One lysine stood out at this site on thioredoxin domain-containing protein 17, a positive charge lodged between a run of glutamates and an aspartate. Beside it lay a helix bearing leucine and methionine side chains. Let's follow a nanobody as it was mutated against that surface.

Here was the target: MAHYEEVNVRGYDEFCQAVSERKGKDIFAYFSGDKDASGKSWCPDCVTAEPIVRGQMSHLPEGSVFIYCQVGERAYWKDSTNAFKKTLKLSGVPTLLRYGTPQKLVEEECFKADLVRMMFTED

And here was the starting nanobody: QVQLQESGGGLVQPGGSLRLSCAASGSDFGGGNMGWYRQAPGKQREPVAISNSDGIPFYAEPVKGRFTISRDNAQNKVYLQMNSLKPEDTAVYYCWLFEKGSKKDSWGQGTQVTVSS

Predicted complex (target, then binder):
């Protein structure tokens, strides 16, 4: 059973703050379109991917951080100048990445439990 | 239909090297996820090395540092360079493709790799 910290943030500024507070830790970040009042994301792929990603979280390294980041409303995300696209170079949602490395899974790549597990089990 | 053809398997001594090759035909698969799985006798098929749609490599822990995946999108090929081979690497190695958009896996027929003295 892996011991990891889960952090929930919304928007780019909160994401950056969460990262800055956890320097030196293994940080895995999952970016999803915002959930509505019923808890459902506007992003169909994010709805599909989330249970698959969560199903592999027992494989996270001991002492790692998992950041769940809502990227904003659909209109904000579709604006190509949003901070996630400009600064983090995200090309789509969902995205699962290991912060500070080139390792990432984008959109339907997050549907493959084997790929998610490989990312979590780096060593 | 995408078709995958592996080559390069064989018998090799411990510490030796092999290079697996996989040729894809039937569509332009640039930008898809490609890689290698393996299945040892009595075990489940497991991922070995994957090159994602951005060309970023992922390796299973037992092969990290010993195996290298590469791809040639112009020739629709993916390669697995296997160095420092161990008896535990003995398996049938399958080329794998996950096409963007279709969300379907495609598999090669497999190529046997046997590491034995």

The structures and binding changes all came from a predictive model, so nothing was measured. Residues were numbered sequentially along each chain, without an antibody scheme.

## Step 1: F98Y+D105R

In the binder's CDR3 loop, Phe98 rested against target Glu108 and Lys112, while Asp105 formed a salt bridge with that lysine. From what the model said, F98Y+D105R likely diminished binding greatly, and the starting design stayed. No reliable pose emerged, so I could only suspect repulsion between arginine and lysine, without separating the mutations.

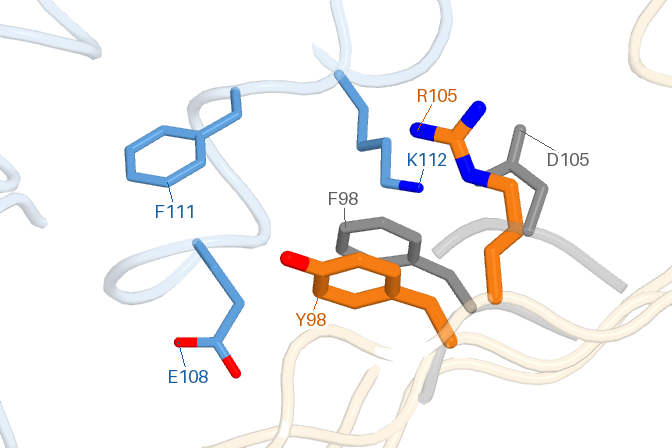
F98Y+D105R near target Glu108, Phe111 and Lys112, with old side chains gray, new ones orange and target residues blue. Throughout, dashed lines are the polar contacts of just the one model drawn; the text goes by what most predictions agree on, which may be fewer bonds.

## Step 2: N52T

In the binder's CDR2, Asn52 hydrogen-bonded to the backbone of target Lys104. A note on N52T: predicted binding went up, making this the running best. Threonine leaned on target Glu109, and binder Tyr59 gained a backbone hydrogen bond to target Glu122. Perhaps the compact, branched side chain seated the loop better.

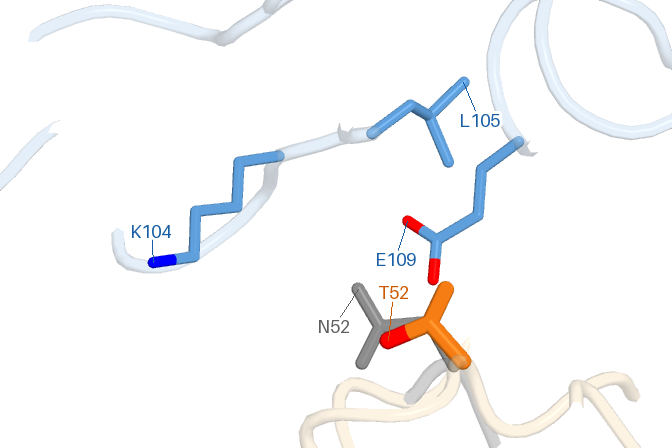
N52T with target Lys104, Leu105 and Glu109.

## Step 3: F98G

This mutation removed the binder's Phe98 ring from target Glu108 and Lys112. So here was the deal with F98G: it bound far worse in the model and was dropped. Glycine made no lasting contact, and salt bridges to target Lys104 and Glu122 vanished, suggesting that the ring steadied the wider interface.

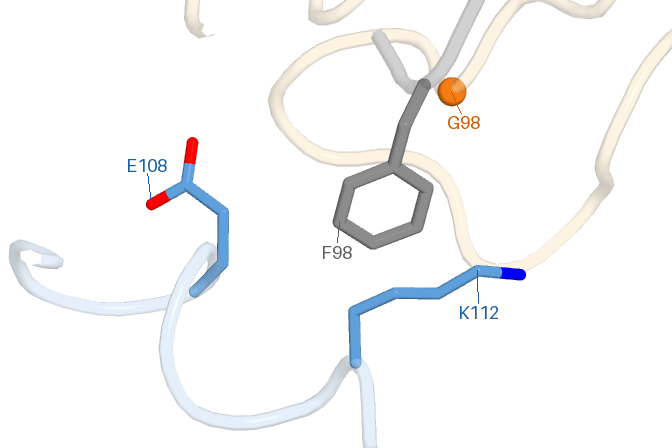
F98G with target Glu108 and Lys112.

## Step 4: D54Q

Binder Asp54, in CDR2, paired its charge with target Lys104. My read on D54Q: probably no real difference in predicted affinity, so aspartate stayed. Glutamine only grazed target Ser91, Lys104, Val106 and Glu109. The salt bridge apparently contributed little, as often happens where water competes for the charges.

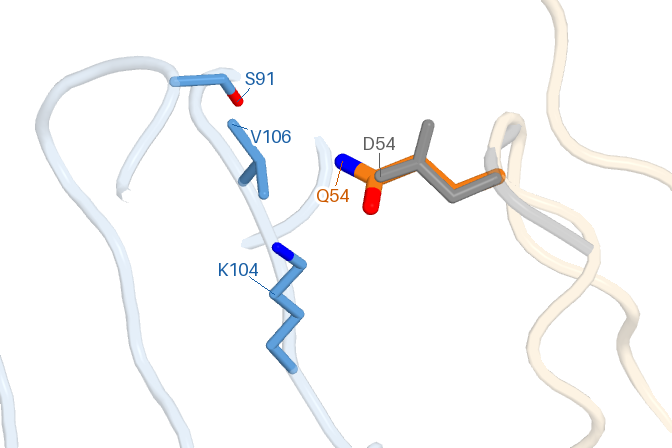
D54Q with target Ser91, Lys104 and Val106.

## Step 5: D105N

Next, binder Asp105, the partner of target Lys112, became a neutral amide. Variant D105N came out as strongly affinity-lowering in the prediction and was discarded. Asparagine still hydrogen-bonded to the lysine, while binder Lys103 slipped off target Glu108. With the shape nearly unchanged, the missing charge was the likely cause.

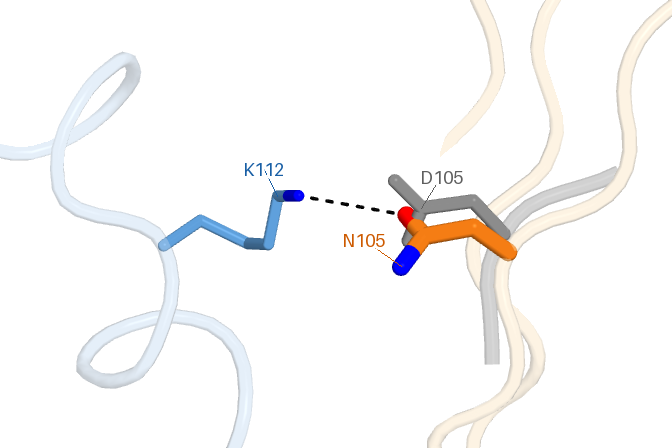
D105N with target Lys112.

## Step 6: I50M

Binder Ile50, in CDR2, sat against Leu115 and Met118 on the target helix. Should I50M be made, the model predicted, recognition would deteriorate, so isoleucine remained. Methionine reached the same residues, but contacts with target Glu109 and Lys104 were lost elsewhere. The longer, more flexible chain may have displaced its neighbors.

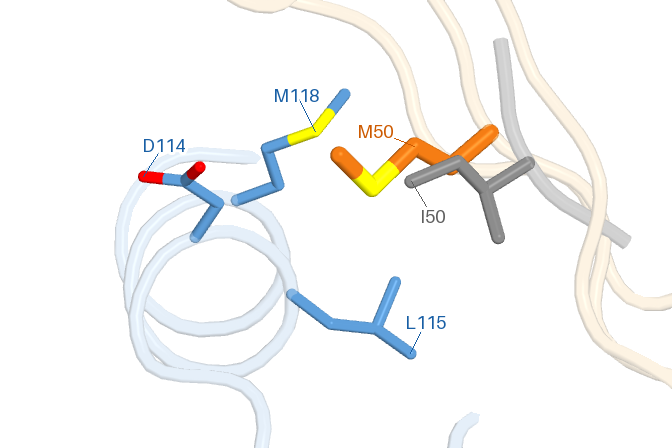
I50M with target Asp114, Leu115 and Met118.

## Step 7: F58Q+K103G

The binder's CDR2 Phe58 covered target Gln103, Leu105, Met118 and Met119. Its CDR3 Lys103 bridged to target Asp45 and lay along Glu108 and Phe111. Going by the model, F58Q+K103G likely weakened binding severely, and neither was kept. No dependable pose emerged to explain it, though both mutations removed nonpolar surface.

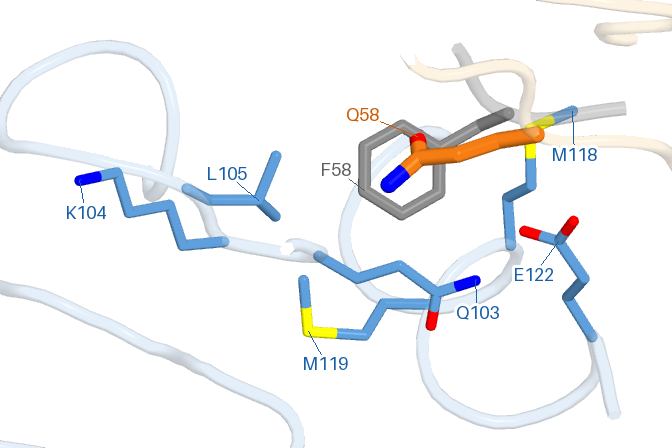
F58Q with target Gln103, Leu105, Met118 and Met119.

## Step 8: K103V

Now binder Lys103 changed alone, beside target Asp45, Glu108 and Phe111. The note on K103V: computed binding went down, and lysine stayed. Valine held no consistent contact, presumably being too short to reach and having no charge to offer.

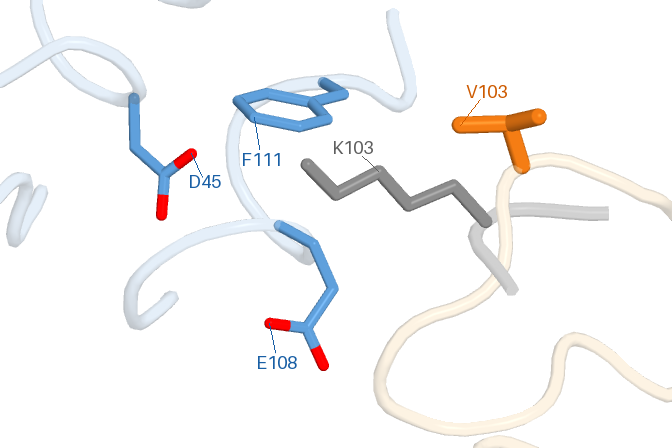
K103V with target Asp45, Glu108 and Phe111.

## Step 9: Y59W

Binder Tyr59, in CDR2, used its backbone to hydrogen-bond with target Glu122. Here was the deal with Y59W: it was predicted to bind about the same, leaving the running best unchanged. Tryptophan merely brushed target Met118 and Glu122, so neither the larger ring nor that bond seemed to matter much.

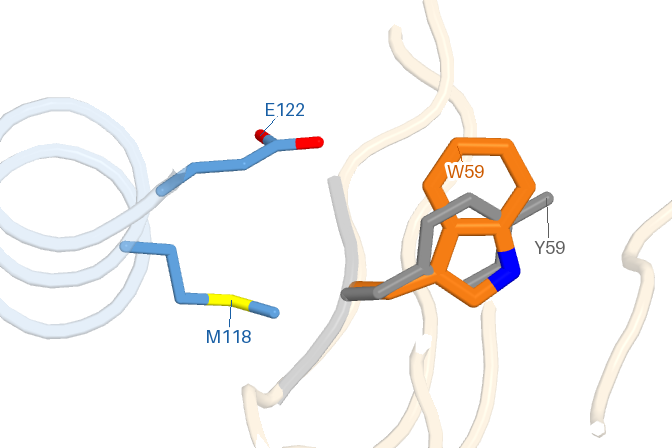
Y59W with target Met118 and Glu122.

## Step 10: G101N+D105E

In the binder's CDR3, Gly101 skimmed target Glu108, and Asp105 paired with target Lys112. My read on G101N+D105E: probably a loss in modelled affinity, so both were set aside. Asparagine found no stable partner, and glutamate kept the bridge, but contacts with target Glu108 and Glu109 lapsed elsewhere. The longer acid might have shifted the loop, though losing glycine's flexibility could also explain it.

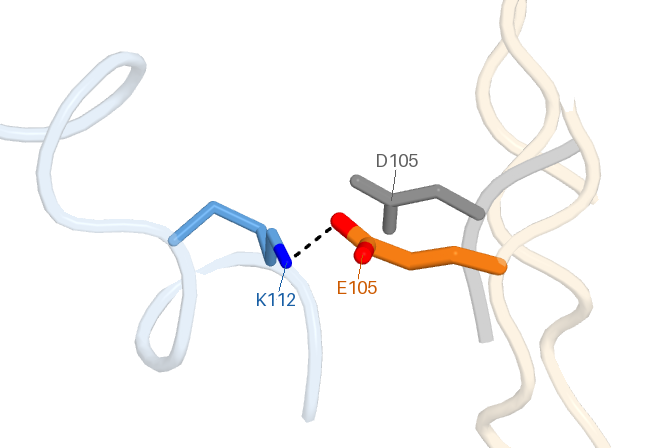
D105E with target Lys112.

## Step 11: F98Q

Binder Phe98, lying against target Glu108 and Lys112, became glutamine. Variant F98Q was computed to be affinity-lowering and went no further. Glutamine made only glancing contact with target Glu108 and Glu109. A flexible polar chain probably could not match a flat ring against the carbon stems of charged side chains.

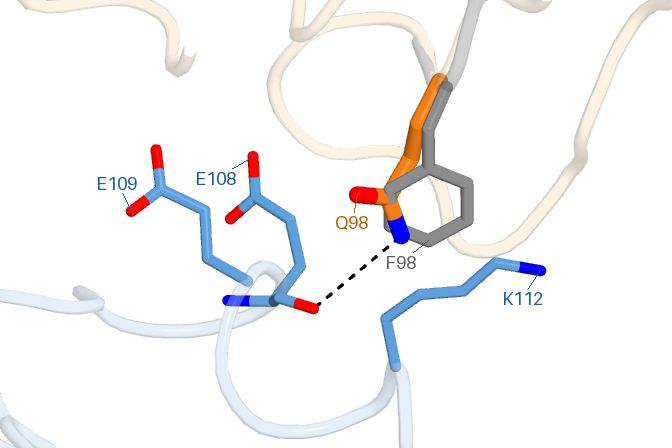
F98Q with target Glu108, Glu109 and Lys112.

## Step 12: S53D

Binder Ser53, in CDR2, hydrogen-bonded to target Glu109 through both backbone and hydroxyl. With S53D made, recognition was expected to deteriorate sharply, so serine stayed. Aspartate scarcely met the glutamate, and both bonds disappeared. Most likely, replacing a donor with an acid turned attraction into repulsion.

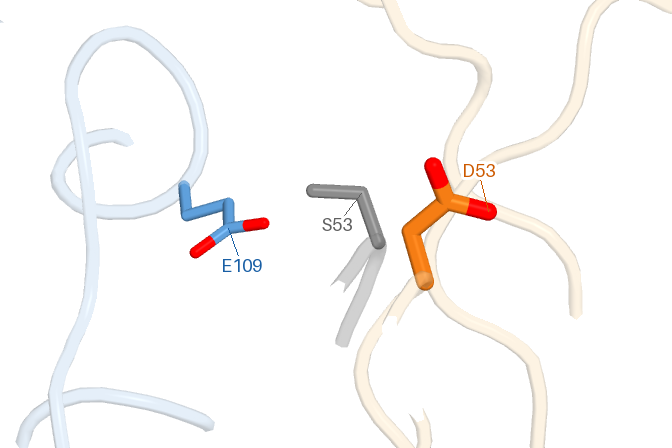
S53D with target Glu109.

## Step 13: G55S+G101K

Binder Gly55, in CDR2, had no regular partner, while Gly101 just reached target Glu108. From what the model said, G55S+G101K likely enhanced binding, and it became the running best.

Neither new side chain held the target, so direct contacts did not explain the gain or assign credit. Elsewhere, binder Asn33 gained a hydrogen bond to target Glu108 and binder Phe58 reached target Leu115, while the bridge to target Lys104 went. The loops may have resettled.

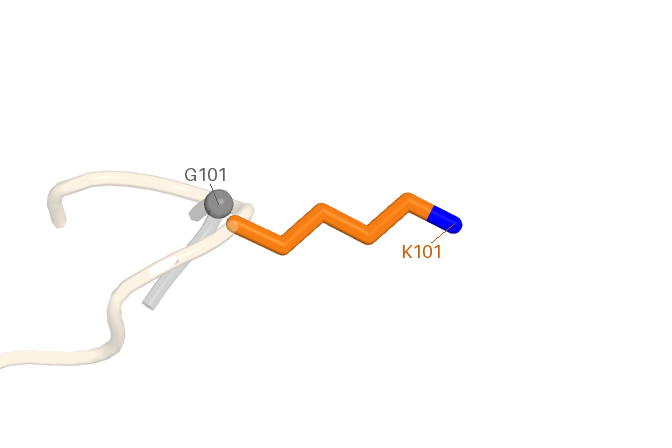
G101K, with no target residue close enough to draw.

## Step 14: F58R

Binder Phe58 now spanned target Gln103, Leu105, Leu115, Met118 and Met119. A note on F58R: predicted binding fell, and the ring was retained. Arginine kept the methionines and bridged to target Glu122, but left the glutamine and leucines. The new charge pair apparently could not repay the lost hydrophobic contact.

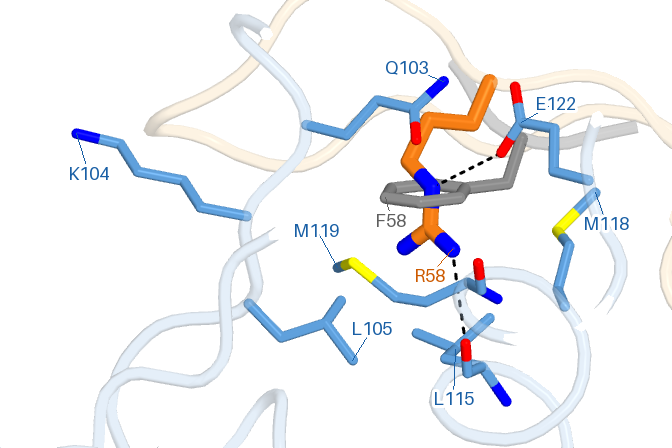
F58R with target Gln103, Leu105, Leu115, Met118, Met119 and Glu122.

## Step 15: K100P

Binder Lys100, in CDR3, formed salt bridges with target Glu107 and Glu108. So here was the deal with K100P: it bound much worse in the prediction and was rejected. Proline still touched Glu108 but made no bridges, and other contacts loosened. Lost charge and a constrained backbone were both plausible causes.

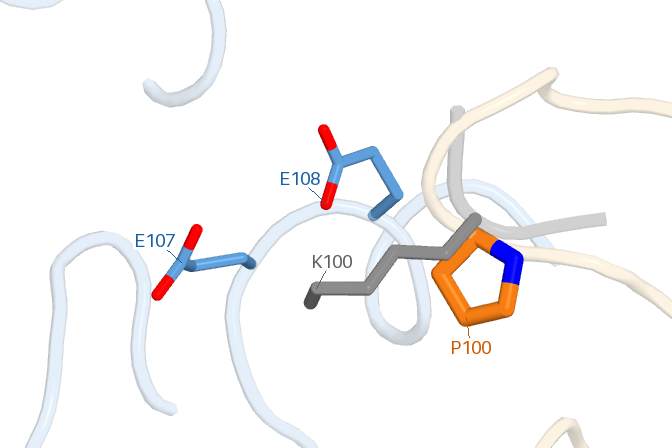
K100P with target Glu107 and Glu108.

## Step 16: N33V

Over in CDR1, binder Asn33 hydrogen-bonded to target Glu108 and pressed against Glu109. My read on N33V: probably a gain in predicted affinity, and it became the running best. Valine kept only the Glu109 contact, but binder Ser55 now hydrogen-bonded to the backbone of target Pro102 and Lys104. A small branched residue perhaps let neighboring CDR2 fit more closely.

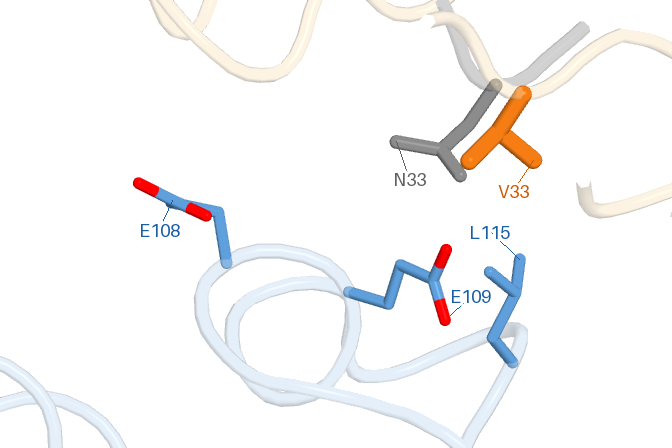
N33V with target Glu108, Glu109 and Leu115.

## Step 17: D28T+P57A

The binder's CDR1 Asp28 had no persistent contact, and its CDR2 Pro57 lightly touched target Gln103 and Glu122. Variant D28T+P57A was modelled as affinity-preserving and was not adopted. Threonine stayed unengaged, and alanine grazed Glu122. Binder Ser55 lost its hydrogen bonds while Ser53 regained one to target Glu109, possibly an even trade.

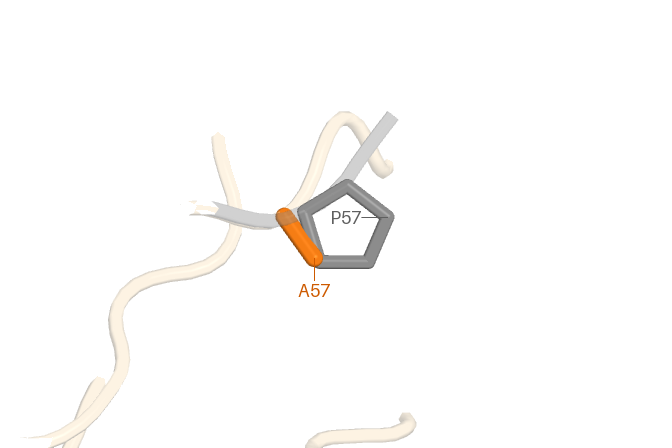
P57A, with no target residue near enough to show.

## Step 18: I56W+F98E

Binder Ile56, in CDR2, lay against target Pro102 and Gln103, and binder Phe98 against target Glu108 and Lys112. Should I56W+F98E be made, the model predicted, recognition would deteriorate greatly, so the running best stood.

Tryptophan kept isoleucine's partners, glutamate hardly reached target Glu108, Glu109 and Phe111, and binder Ser55 lost its hydrogen bonds. Trading the ring for an acid among acids looked costly, in line with the earlier replacements there, but tryptophan may have contributed.

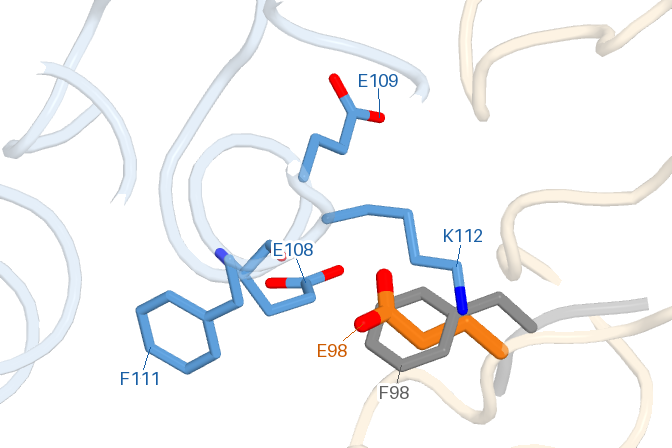
F98E with target Glu108, Glu109, Phe111 and Lys112.

## What the predictions favored

The overall best carried N33V+N52T+G55S+G101K and was predicted to bind far better than the start, with a confidently modelled interface.

Here was its sequence: QVQLQESGGGLVQPGGSLRLSCAASGSDFGGGVMGWYRQAPGKQREPVAISTSDSIPFYAEPVKGRFTISRDNAQNKVYLQMNSLKPEDTAVYYCWLFEKKSKKDSWGQGTQVTVSS

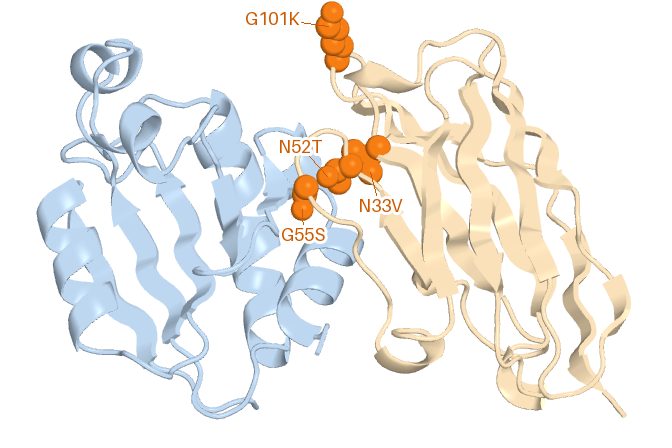
The final complex, with the target pale blue, the binder pale orange and side chains that differ from the start as orange spheres.

So what did this target want? Around its Lys112 and the neighboring glutamates, the predictions favored a binder with phenylalanine at 98, negatively charged aspartate at 105, and long, positive lysines at 100 and 103. Near target Glu109, they preferred small binder residues: branched Val33 and Thr52, and serine over an acid at 53. The target's leucine and methionine patch suited the binder's hydrophobic Ile50 and aromatic Phe58. Binder Ser55 and Lys101 helped as a pair, though neither was tested alone.

The substitutions tried at binder positions 28, 54, 57 and 59 made little predicted difference. What the predictions argued against was removing the ring at 58 or 98, neutralizing 105, lengthening 50, giving up the lysine at 100 or 103, or turning a hydrogen-bond donor that faced the target's glutamates into an acid.